Target, a phage portal protein (possibly one domain of it) from an Oscillospiraceae bacterium: MADENVTYAGNLSAFFAQNAQPIETVKVAVSKRFIDPTTGKPAEWELKAIPADKNGKLRNKNLKPVPVEGKHGVYTMQLDTAKYFSEMIAATVAFPNLSDAELQNSYGVMGEEALLGKMLLPGEYDNLLAAVQSVNGYDEDAEKQADEVQQVKN

Starting design, a 74-residue minibinder: SEVEYSEEDKLAIRLMLKALKEQMSDEEFDELMNETNLKEIAKQVGGYEVEDDDLEVDIELRPDGIRWRLRRRR

In silico complex, binder last:
């Protein structure tokens, strides 16, 4: 057997599932309003990245037909961004359990999207979304490091 | 959350769904409906049946989704 052929084929070893670094949960601060009774400090949320194919399914489940502005009789499928973001958050959040019926009932809602909307202040929701995007491999952390640029956006 | 459609928009959506169904096998159409939320959209607009045969649909598949245009028959 030629060693060059083995070397050429063996470079795949880093990409095998058993050799890849595992996807681990990340703890993030989302809100100061939910105090962990065991620590006395704000409870941290736990996030875990979802596979790219699961994210693709979330996108496909959140399309809506809309007319194209300025083009009579023309329609397109548009991503329902708000619903998609809420479903991406729900799929990424490992703790708290946003599907828990007692938790949802305590806010008088049914469903994870409605729960997030009642549970969080607008800035907390935005921060959670940014953290969810970062955990899922979007390059949002560079924008957070440039805080002065973030303030100009508003 | 559900979008309220005008009756004109519902017709346009039904025509698009009907055209998609006609362009593919039943199995391909069922897969498309199950892989997307088109099944739920179809429920909102009354299915795929169209009572007005004066209209045609041009469908364009784009990398960012589906676009369609309504036209009247001559």
């Amino acid at each position: 057997m030629a060693d060059e052929n083995v070397t050429y084929a063996g470079n795949l070893s880093a990409f095998f599932a058993q050799n890849a670094q595992p996807i681990e949960t990340v703890k993030v601060a989302v809100s100061k309003r939910f105090i962990d009774p065991t620590t006395g400090k704000p409870a941290e949320w736990e996030l875990k990245a979802i596979p790219a194919d699961k994210n693709g399914k979330l996108r496909n489940k959140n399309l809506k037909p809309v007319p194209v502005e300025g083009k009579h009789g023309v329609y397109t499928m548009q991503l329902d961004t708000a619903k998609y973001f809420s479903e991406m958050i729900a799929a990424t959040v490992a703790f708290p359990n946003l599907s828990d019926a007692e938790l949802q009932n305590s806010y008088g809602v049914m469903g994870e999207e409605a729960l997030l909307g009642k549970m969080l202040l607008p800035g907390e929701y935005d921060n959670l979304l940014a953290a969810v995007q970062s955990v899922n491999g979007y390059d949002e952390d560079a924008e957070k490091q440039a805080d002065e640029v973030q303030q100009v956006k508003n | 959350s559900e979008v309220e459609y005008s009756e004109e928009d519902k017709l346009a959506i039904r025509l698009m769904l009907k055209a998609l169904k006609e362009q593919m096998s039943d199995e391909e159409f069922d897969e498309l409906m199950n892989e997307t939320n088109l099944k739920e959209i179809a429920k909102q607009v009354g299915g795929y049946e169209v009572e007005d045969d004066d209209l045609e649909v041009d469908i364009e598949l784009r990398p960012d989704g589906i676009r369609w245009r309504l036209r009247r028959r001559r």

The site on the target comprised a helix bearing Asn60 and Lys61, a strand running through Leu63 and Pro65, and a loop and strand spanning Gly73 to Met77. The binder's second strand paired with this last segment, its first helix lay against target Tyr75, and the end of its second helix met the target helix. All structures and binding effects came from computer models, and none was measured.

Each design changed the baseline, the best sequence up to that point. Below, target residues are labelled as such, and all others belong to the binder.

## Design 1

With p.Leu70Glu, predicted binding was weaker than in the starting design. Leu70, on the second strand, had packed against target Tyr75 and formed a backbone hydrogen bond with target Gly73. The variant could not be placed reliably, perhaps because a carboxylate suits an aromatic surface poorly.

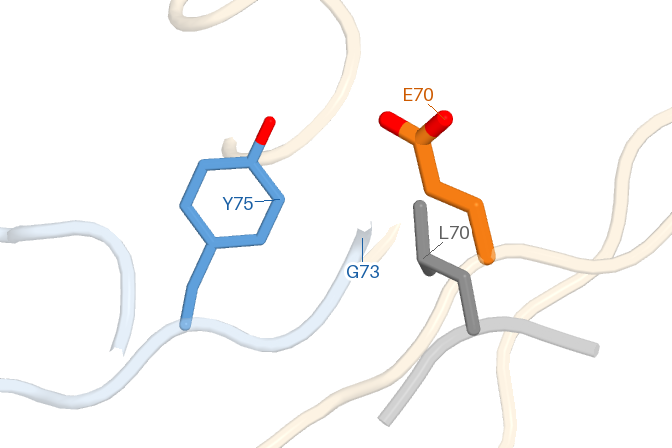
p.Leu70Glu beside target Gly73 and Tyr75, with the old side chain in gray, the new one in orange and target residues in blue. The close-ups each come from a single predicted structure, whose polar contacts are dashed; the text follows the consensus of the predictions, so the two can differ.

## Design 2

The modelled interface improved greatly with p.Gly65Asn. Gly65, on the second strand, had made no stable contact, whereas asparagine hydrogen-bonded to target Thr76 and the backbone of target Met77, and packed against that methionine. Tyr5 gained a hydrogen bond to the backbone of target Pro65, while the Ile66 backbone lost one to target Thr76. The amide probably secured this end of the paired strands, and the design became the baseline.

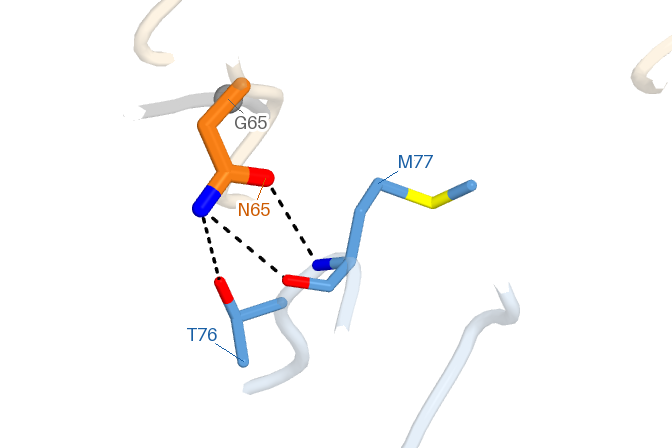
p.Gly65Asn with target Thr76 and Met77.

## Design 3

The change p.Gln23Arg was predicted to be harmless but offered no gain, and was not kept. Neither side chain at this first-helix position made lasting contact with the target.

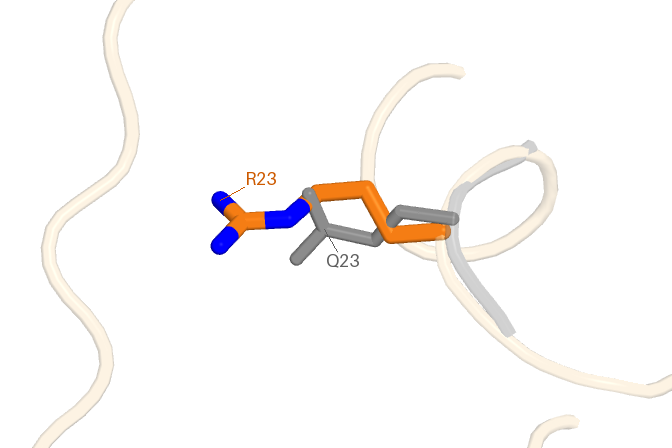
p.Gln23Arg, with the old binder laid onto the new pose and no target residue close enough to draw.

## Design 4

Predicted affinity fell sharply with p.Ala12Arg. Ala12 had rested on target Tyr75 from the first helix, and the variant had no dependable binding pose. A long, charged side chain probably could not fit the space that a methyl group had filled.

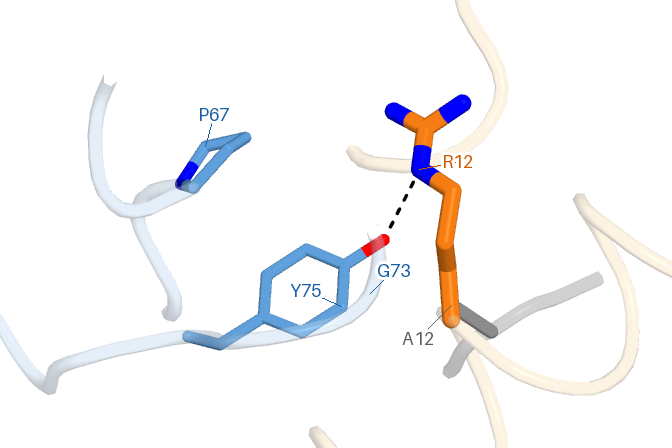
p.Ala12Arg near target Pro67, Gly73 and Tyr75.

## Design 5

The p.Ile66Val variant came out far behind in the prediction. On the second strand, Ile66 had both packed against and backbone-paired with target Met77; valine did neither, and its backbone bonded to target Thr76 instead. Asn37 also lost its backbone bond with target Asn60, and Arg67 its packing on target Val74. Isoleucine's extra carbon may have been needed to seat the strand.

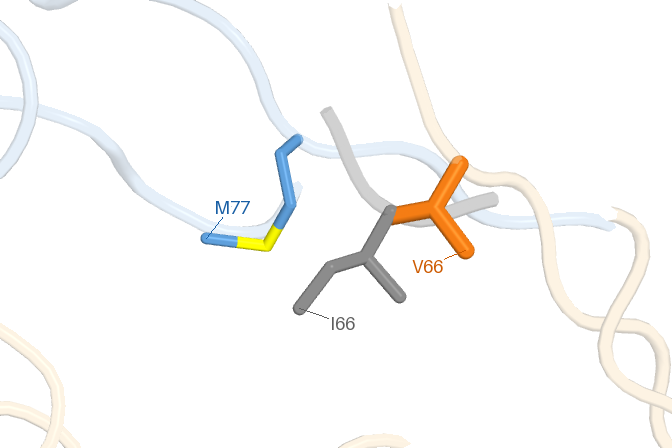
p.Ile66Val beside target Met77.

## Design 6

The change p.Thr36Gln was predicted to be very harmful. Thr36, at the end of the second helix, had packed against target Asn60, and with glutamine no trustworthy complex emerged. A flexible side chain with a polar tip may have offered a poorer packing surface.

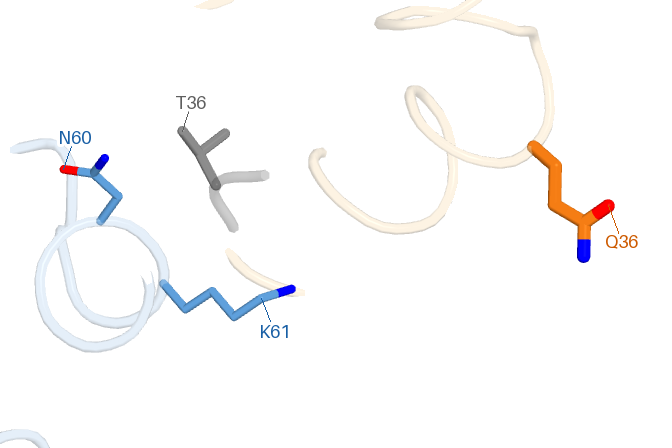
p.Thr36Gln laid onto the earlier design's pose, near target Asn60 and Lys61.

## Design 7

With p.Asn37Tyr, the modelled interface deteriorated severely. From the loop after the second helix, Asn37 had hydrogen-bonded to the backbones of target Asn60, Lys61 and Leu63. Tyrosine kept the packing on target Lys61 and reached target Lys64, but made none of those bonds. Asn34 lost its backbone bond to target Lys61 and Leu70 its packing on target Tyr75, although the Ile66 backbone regained target Thr76. Ring packing apparently could not replace the amide's hydrogen bonds.

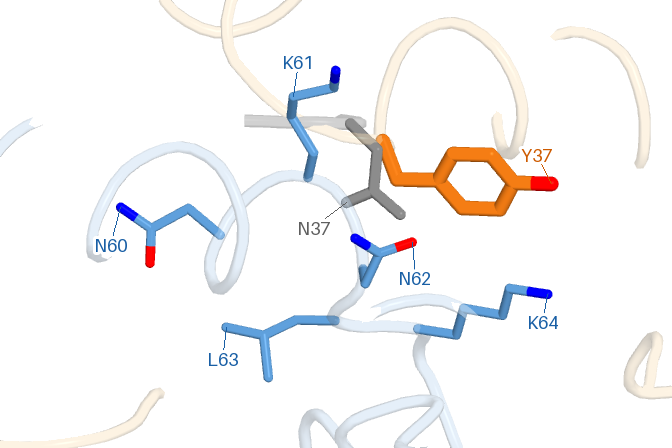
p.Asn37Tyr along target Asn60 to Lys64.

## Design 8

Predicted binding was essentially unchanged by p.Asp64Tyr, so the baseline stood. Asp64, in the loop before the second strand, had only grazed target Arg59 and Leu63, and tyrosine found no consistent partner.

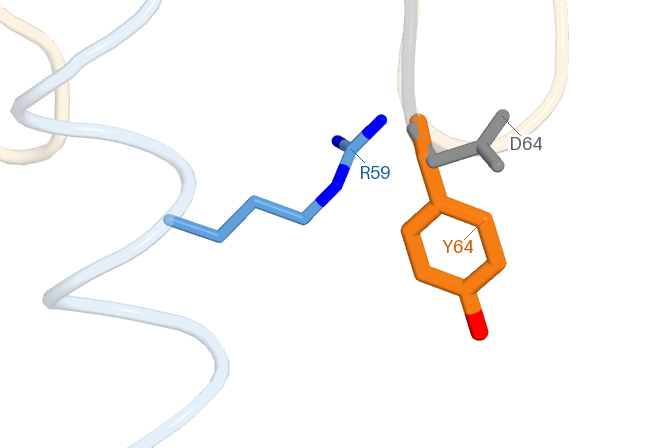
p.Asp64Tyr near target Arg59.

## Design 9

The change p.Asn65Glu made predicted binding much weaker. Glutamate kept the hydrogen bond to target Thr76 but lost both the backbone bond and the packing at target Met77. Tyr5 lost its bond to target Pro65, while Leu38 gained packing on target Met77 and the Ile66 backbone bonded to target Thr76. Unlike an amide, a carboxylate cannot donate a hydrogen bond to a backbone carbonyl, which may explain the loss.

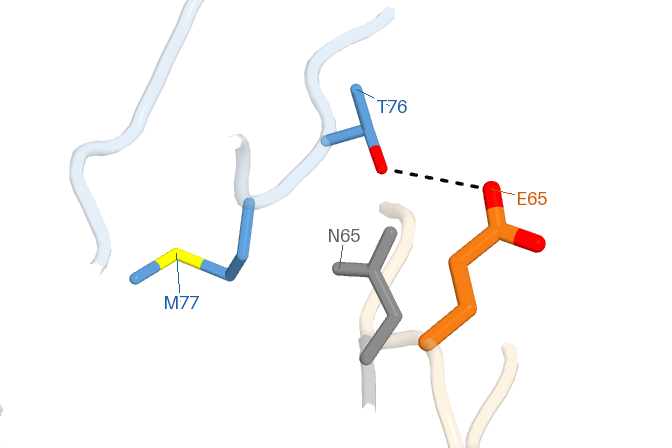
p.Asn65Glu with target Thr76 and Met77.

## Design 10

A large fall in predicted affinity followed p.Tyr5Leu. Tyr5, in the N-terminal loop, had packed on target Pro65 and hydrogen-bonded to its backbone. Leucine has neither ring nor hydroxyl, and the variant's placement was uncertain.

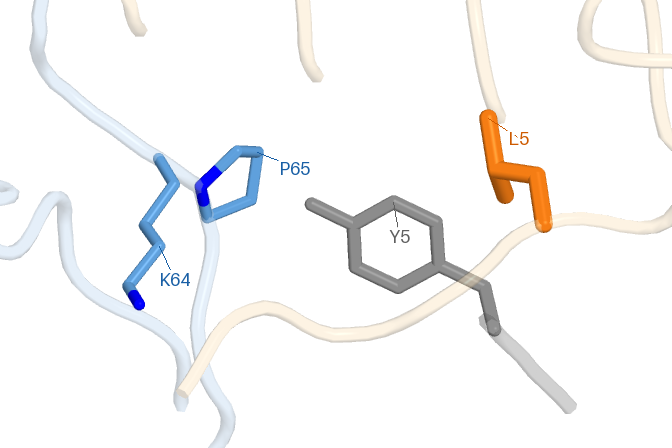
p.Tyr5Leu laid onto the earlier design's pose, near target Lys64 and Pro65.

## Design 11

The p.Tyr5Phe variant finished well behind the baseline in the prediction. It retained the ring that had lain on target Pro65, yet gave no reliable pose. Since only the hydroxyl was removed, its hydrogen bond to the target backbone probably mattered.

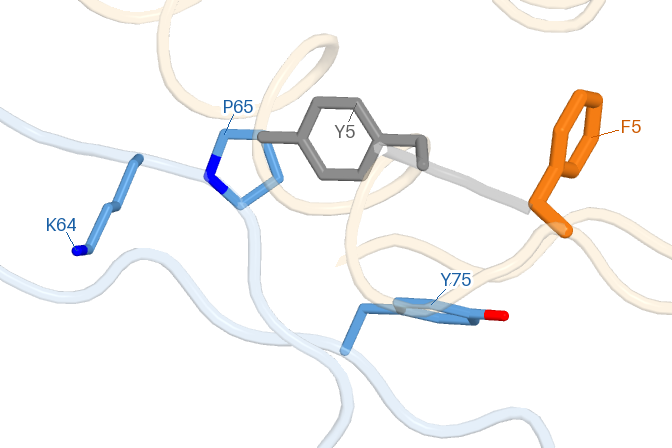
p.Tyr5Phe laid onto the earlier design's pose, near target Lys64, Pro65 and Tyr75.

## Design 12

With p.Asn37Thr, predicted binding was far weaker. The bonds from Asn37 to the backbone of target Asn60, Lys61 and Leu63 gave way to an uncertain complex. Together with the tyrosine result, this suggested that the loop needed asparagine's particular reach and geometry, which a hydroxyl could not supply.

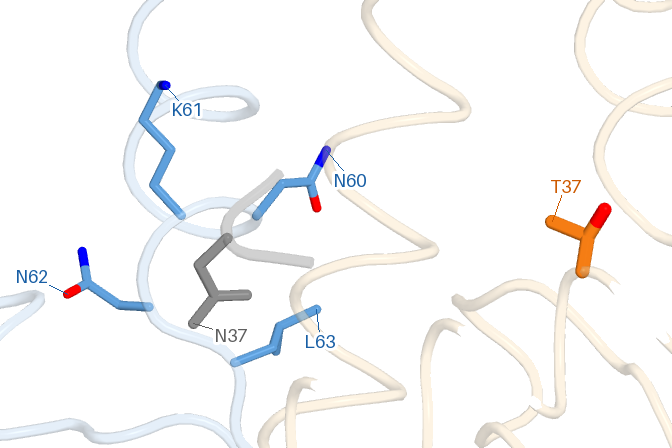
p.Asn37Thr laid onto the earlier design's pose, along target Asn60 to Leu63.

## Design 13

The change p.Ile66Arg was predicted to be strongly harmful. Isoleucine had packed on target Met77, but the arginine variant could not be positioned with confidence. As with valine, the loss of a well-fitted hydrophobic side chain was a likely cause, here compounded by charge.

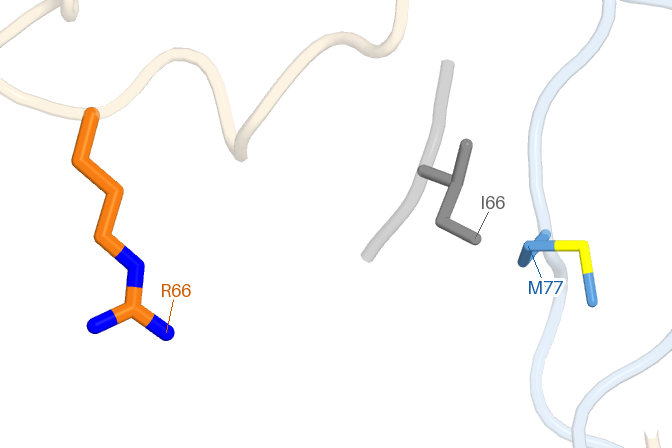
p.Ile66Arg laid onto the earlier design's pose, beside target Met77.

## Design 14

Predicted affinity rose with p.Arg67Phe. Arg67, on the second strand, had packed on target Val74 but lay near the like charge of target Lys71. Phenylalanine packed on target Val68 and Thr76 instead. The Ile66 backbone regained its bond to target Thr76, and Asn37 lost its bond to the backbone of target Lys61. Relief of repulsion and new nonpolar packing may both have contributed, and this design became the baseline.

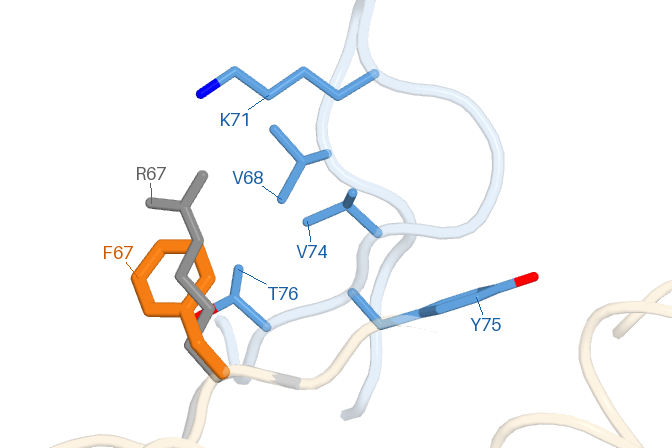
p.Arg67Phe among target Val68, Lys71, Val74, Tyr75 and Thr76.

## Design 15

The modelled interface deteriorated with p.Glu35Tyr. Glu35, on the second helix, had only brushed target Lys57, Asn60 and Lys61. Tyrosine packed on the first two, and Asn37 recovered its bond to target Lys61, so the contacts did not explain the result. Losing a negative charge near the lysines was one possible cause.

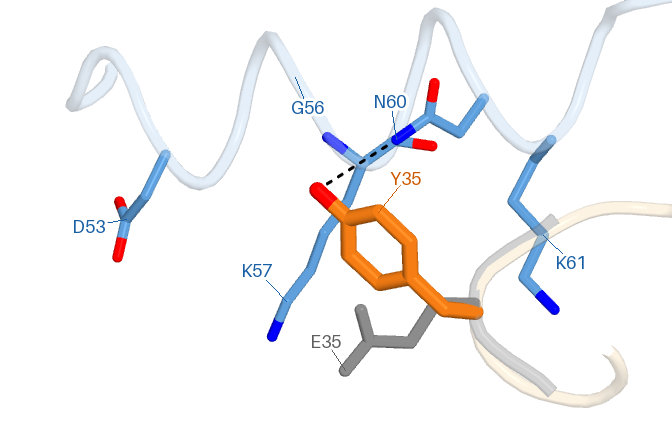
p.Glu35Tyr near target Asp53, Gly56, Lys57, Asn60 and Lys61.

## Design 16

The p.Thr36Phe variant came out ahead in the prediction. Phenylalanine kept threonine's packing on target Asn60 and extended it to target Leu63. Neighbouring Glu35 now packed against and hydrogen-bonded to target Asn60, and formed a backbone bond with target Lys61. Backbone bonds from Asn34 to target Lys61 and from Ile66 to target Thr76 were lost. Given the glutamine result, nonpolar surface seemed to count for more than length, and this change joined the baseline.

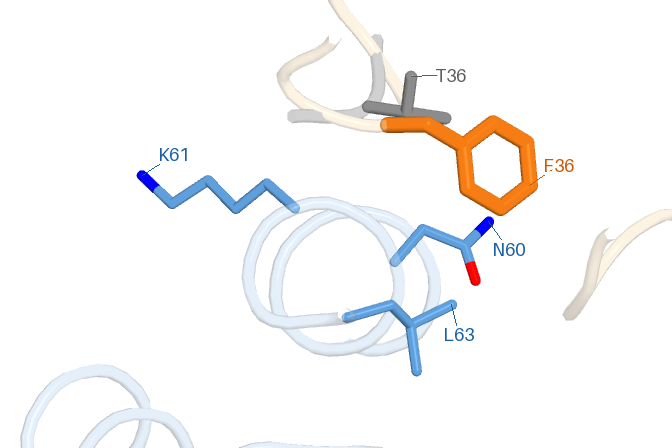
p.Thr36Phe with target Asn60, Lys61 and Leu63.

## Design 17

Predicted binding weakened greatly with p.Leu70Asn. Leucine had packed on target Gly73 and Tyr75 and backbone-paired with the glycine, whereas asparagine yielded no credible pose. A neutral polar residue had now fared poorly here as well as a charged one, pointing to a need for hydrophobic contact.

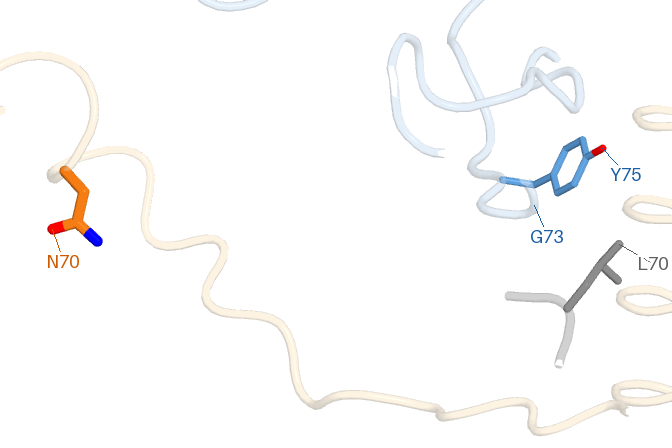
p.Leu70Asn laid onto the earlier design's pose, near target Gly73 and Tyr75.

## Design 18

With p.Val3Ile, predicted affinity held about level, and the change was not adopted. Val3, in the N-terminal loop, had scarcely reached target Lys64. Isoleucine packed against it, but this peripheral contact apparently added little.

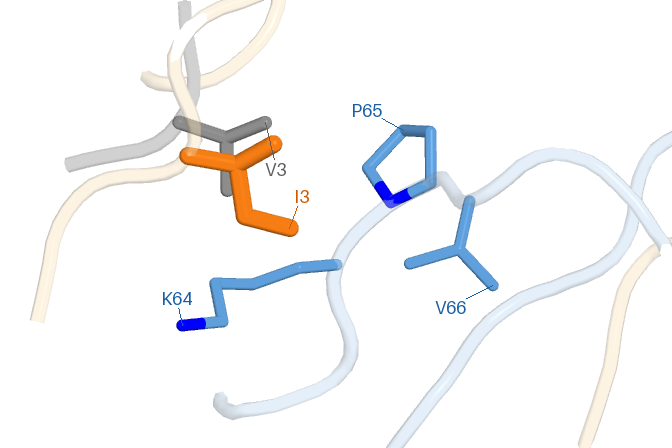
p.Val3Ile near target Lys64, Pro65 and Val66.

## Design 19

The change p.Ile66Ala caused a steep fall in predicted affinity. As with valine, packing and backbone pairing with target Met77 were replaced by a backbone bond to target Thr76. Pro63 also lost its backbone bond to target Asn60, and Leu70 its packing on target Gly73. A smaller side chain again appeared to unsettle the strand.

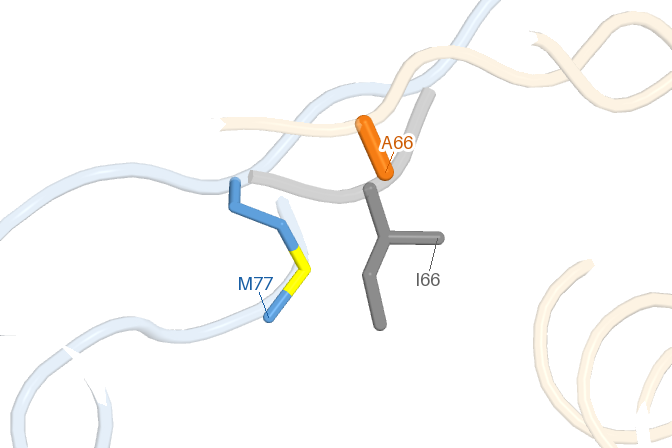
p.Ile66Ala beside target Met77.

## Resulting design and target preferences

Design 16 was the best overall, carrying p.Thr36Phe + p.Gly65Asn + p.Arg67Phe. Its interface was modelled with confidence, and its predicted binding was much stronger than that of the starting design.

Final sequence: SEVEYSEEDKLAIRLMLKALKEQMSDEEFDELMNEFNLKEIAKQVGGYEVEDDDLEVDIELRPDNIFWRLRRRR

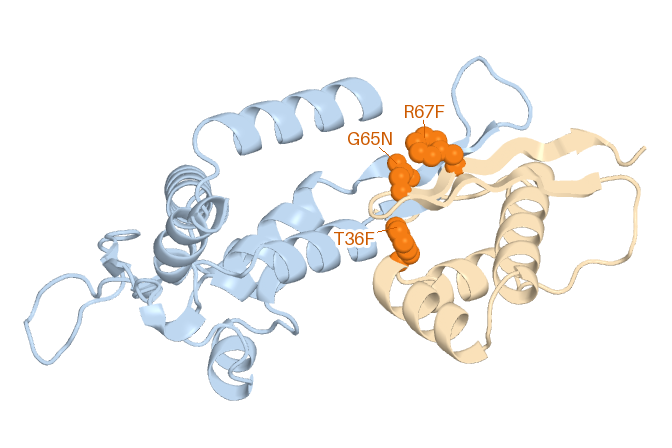
The whole final complex, with the target in pale blue, the binder in pale orange and side chains that differ from the start as orange spheres.

The predictions favored a binder strand paired with target Gly73 to Met77. Along it, they favored an amide at position 65 and isoleucine at 66, both against target Met77, a nonpolar ring at 67 on target Thr76, and leucine at 70 on target Tyr75. Trp68 packed on target Pro65 and Tyr75 to Met77, but was never varied.

Around the strand, the models preferred a small residue at 12 against target Tyr75, and tyrosine with its hydroxyl at 5 against target Pro65. At the target helix they preferred glutamate at 35, phenylalanine at 36 reaching target Leu63, and asparagine at 37, although the last was tested only before its hydrogen bonds dropped out of the final model.

The predictions argued against polar residues at 70, shorter or charged ones at 66, a carboxylate at 65, arginine at 12, glutamine at 36 and a positive charge near target Lys71. The changes tried at 3, 23 and 64 made little difference, and extra contacts alone did not ensure stronger predicted binding.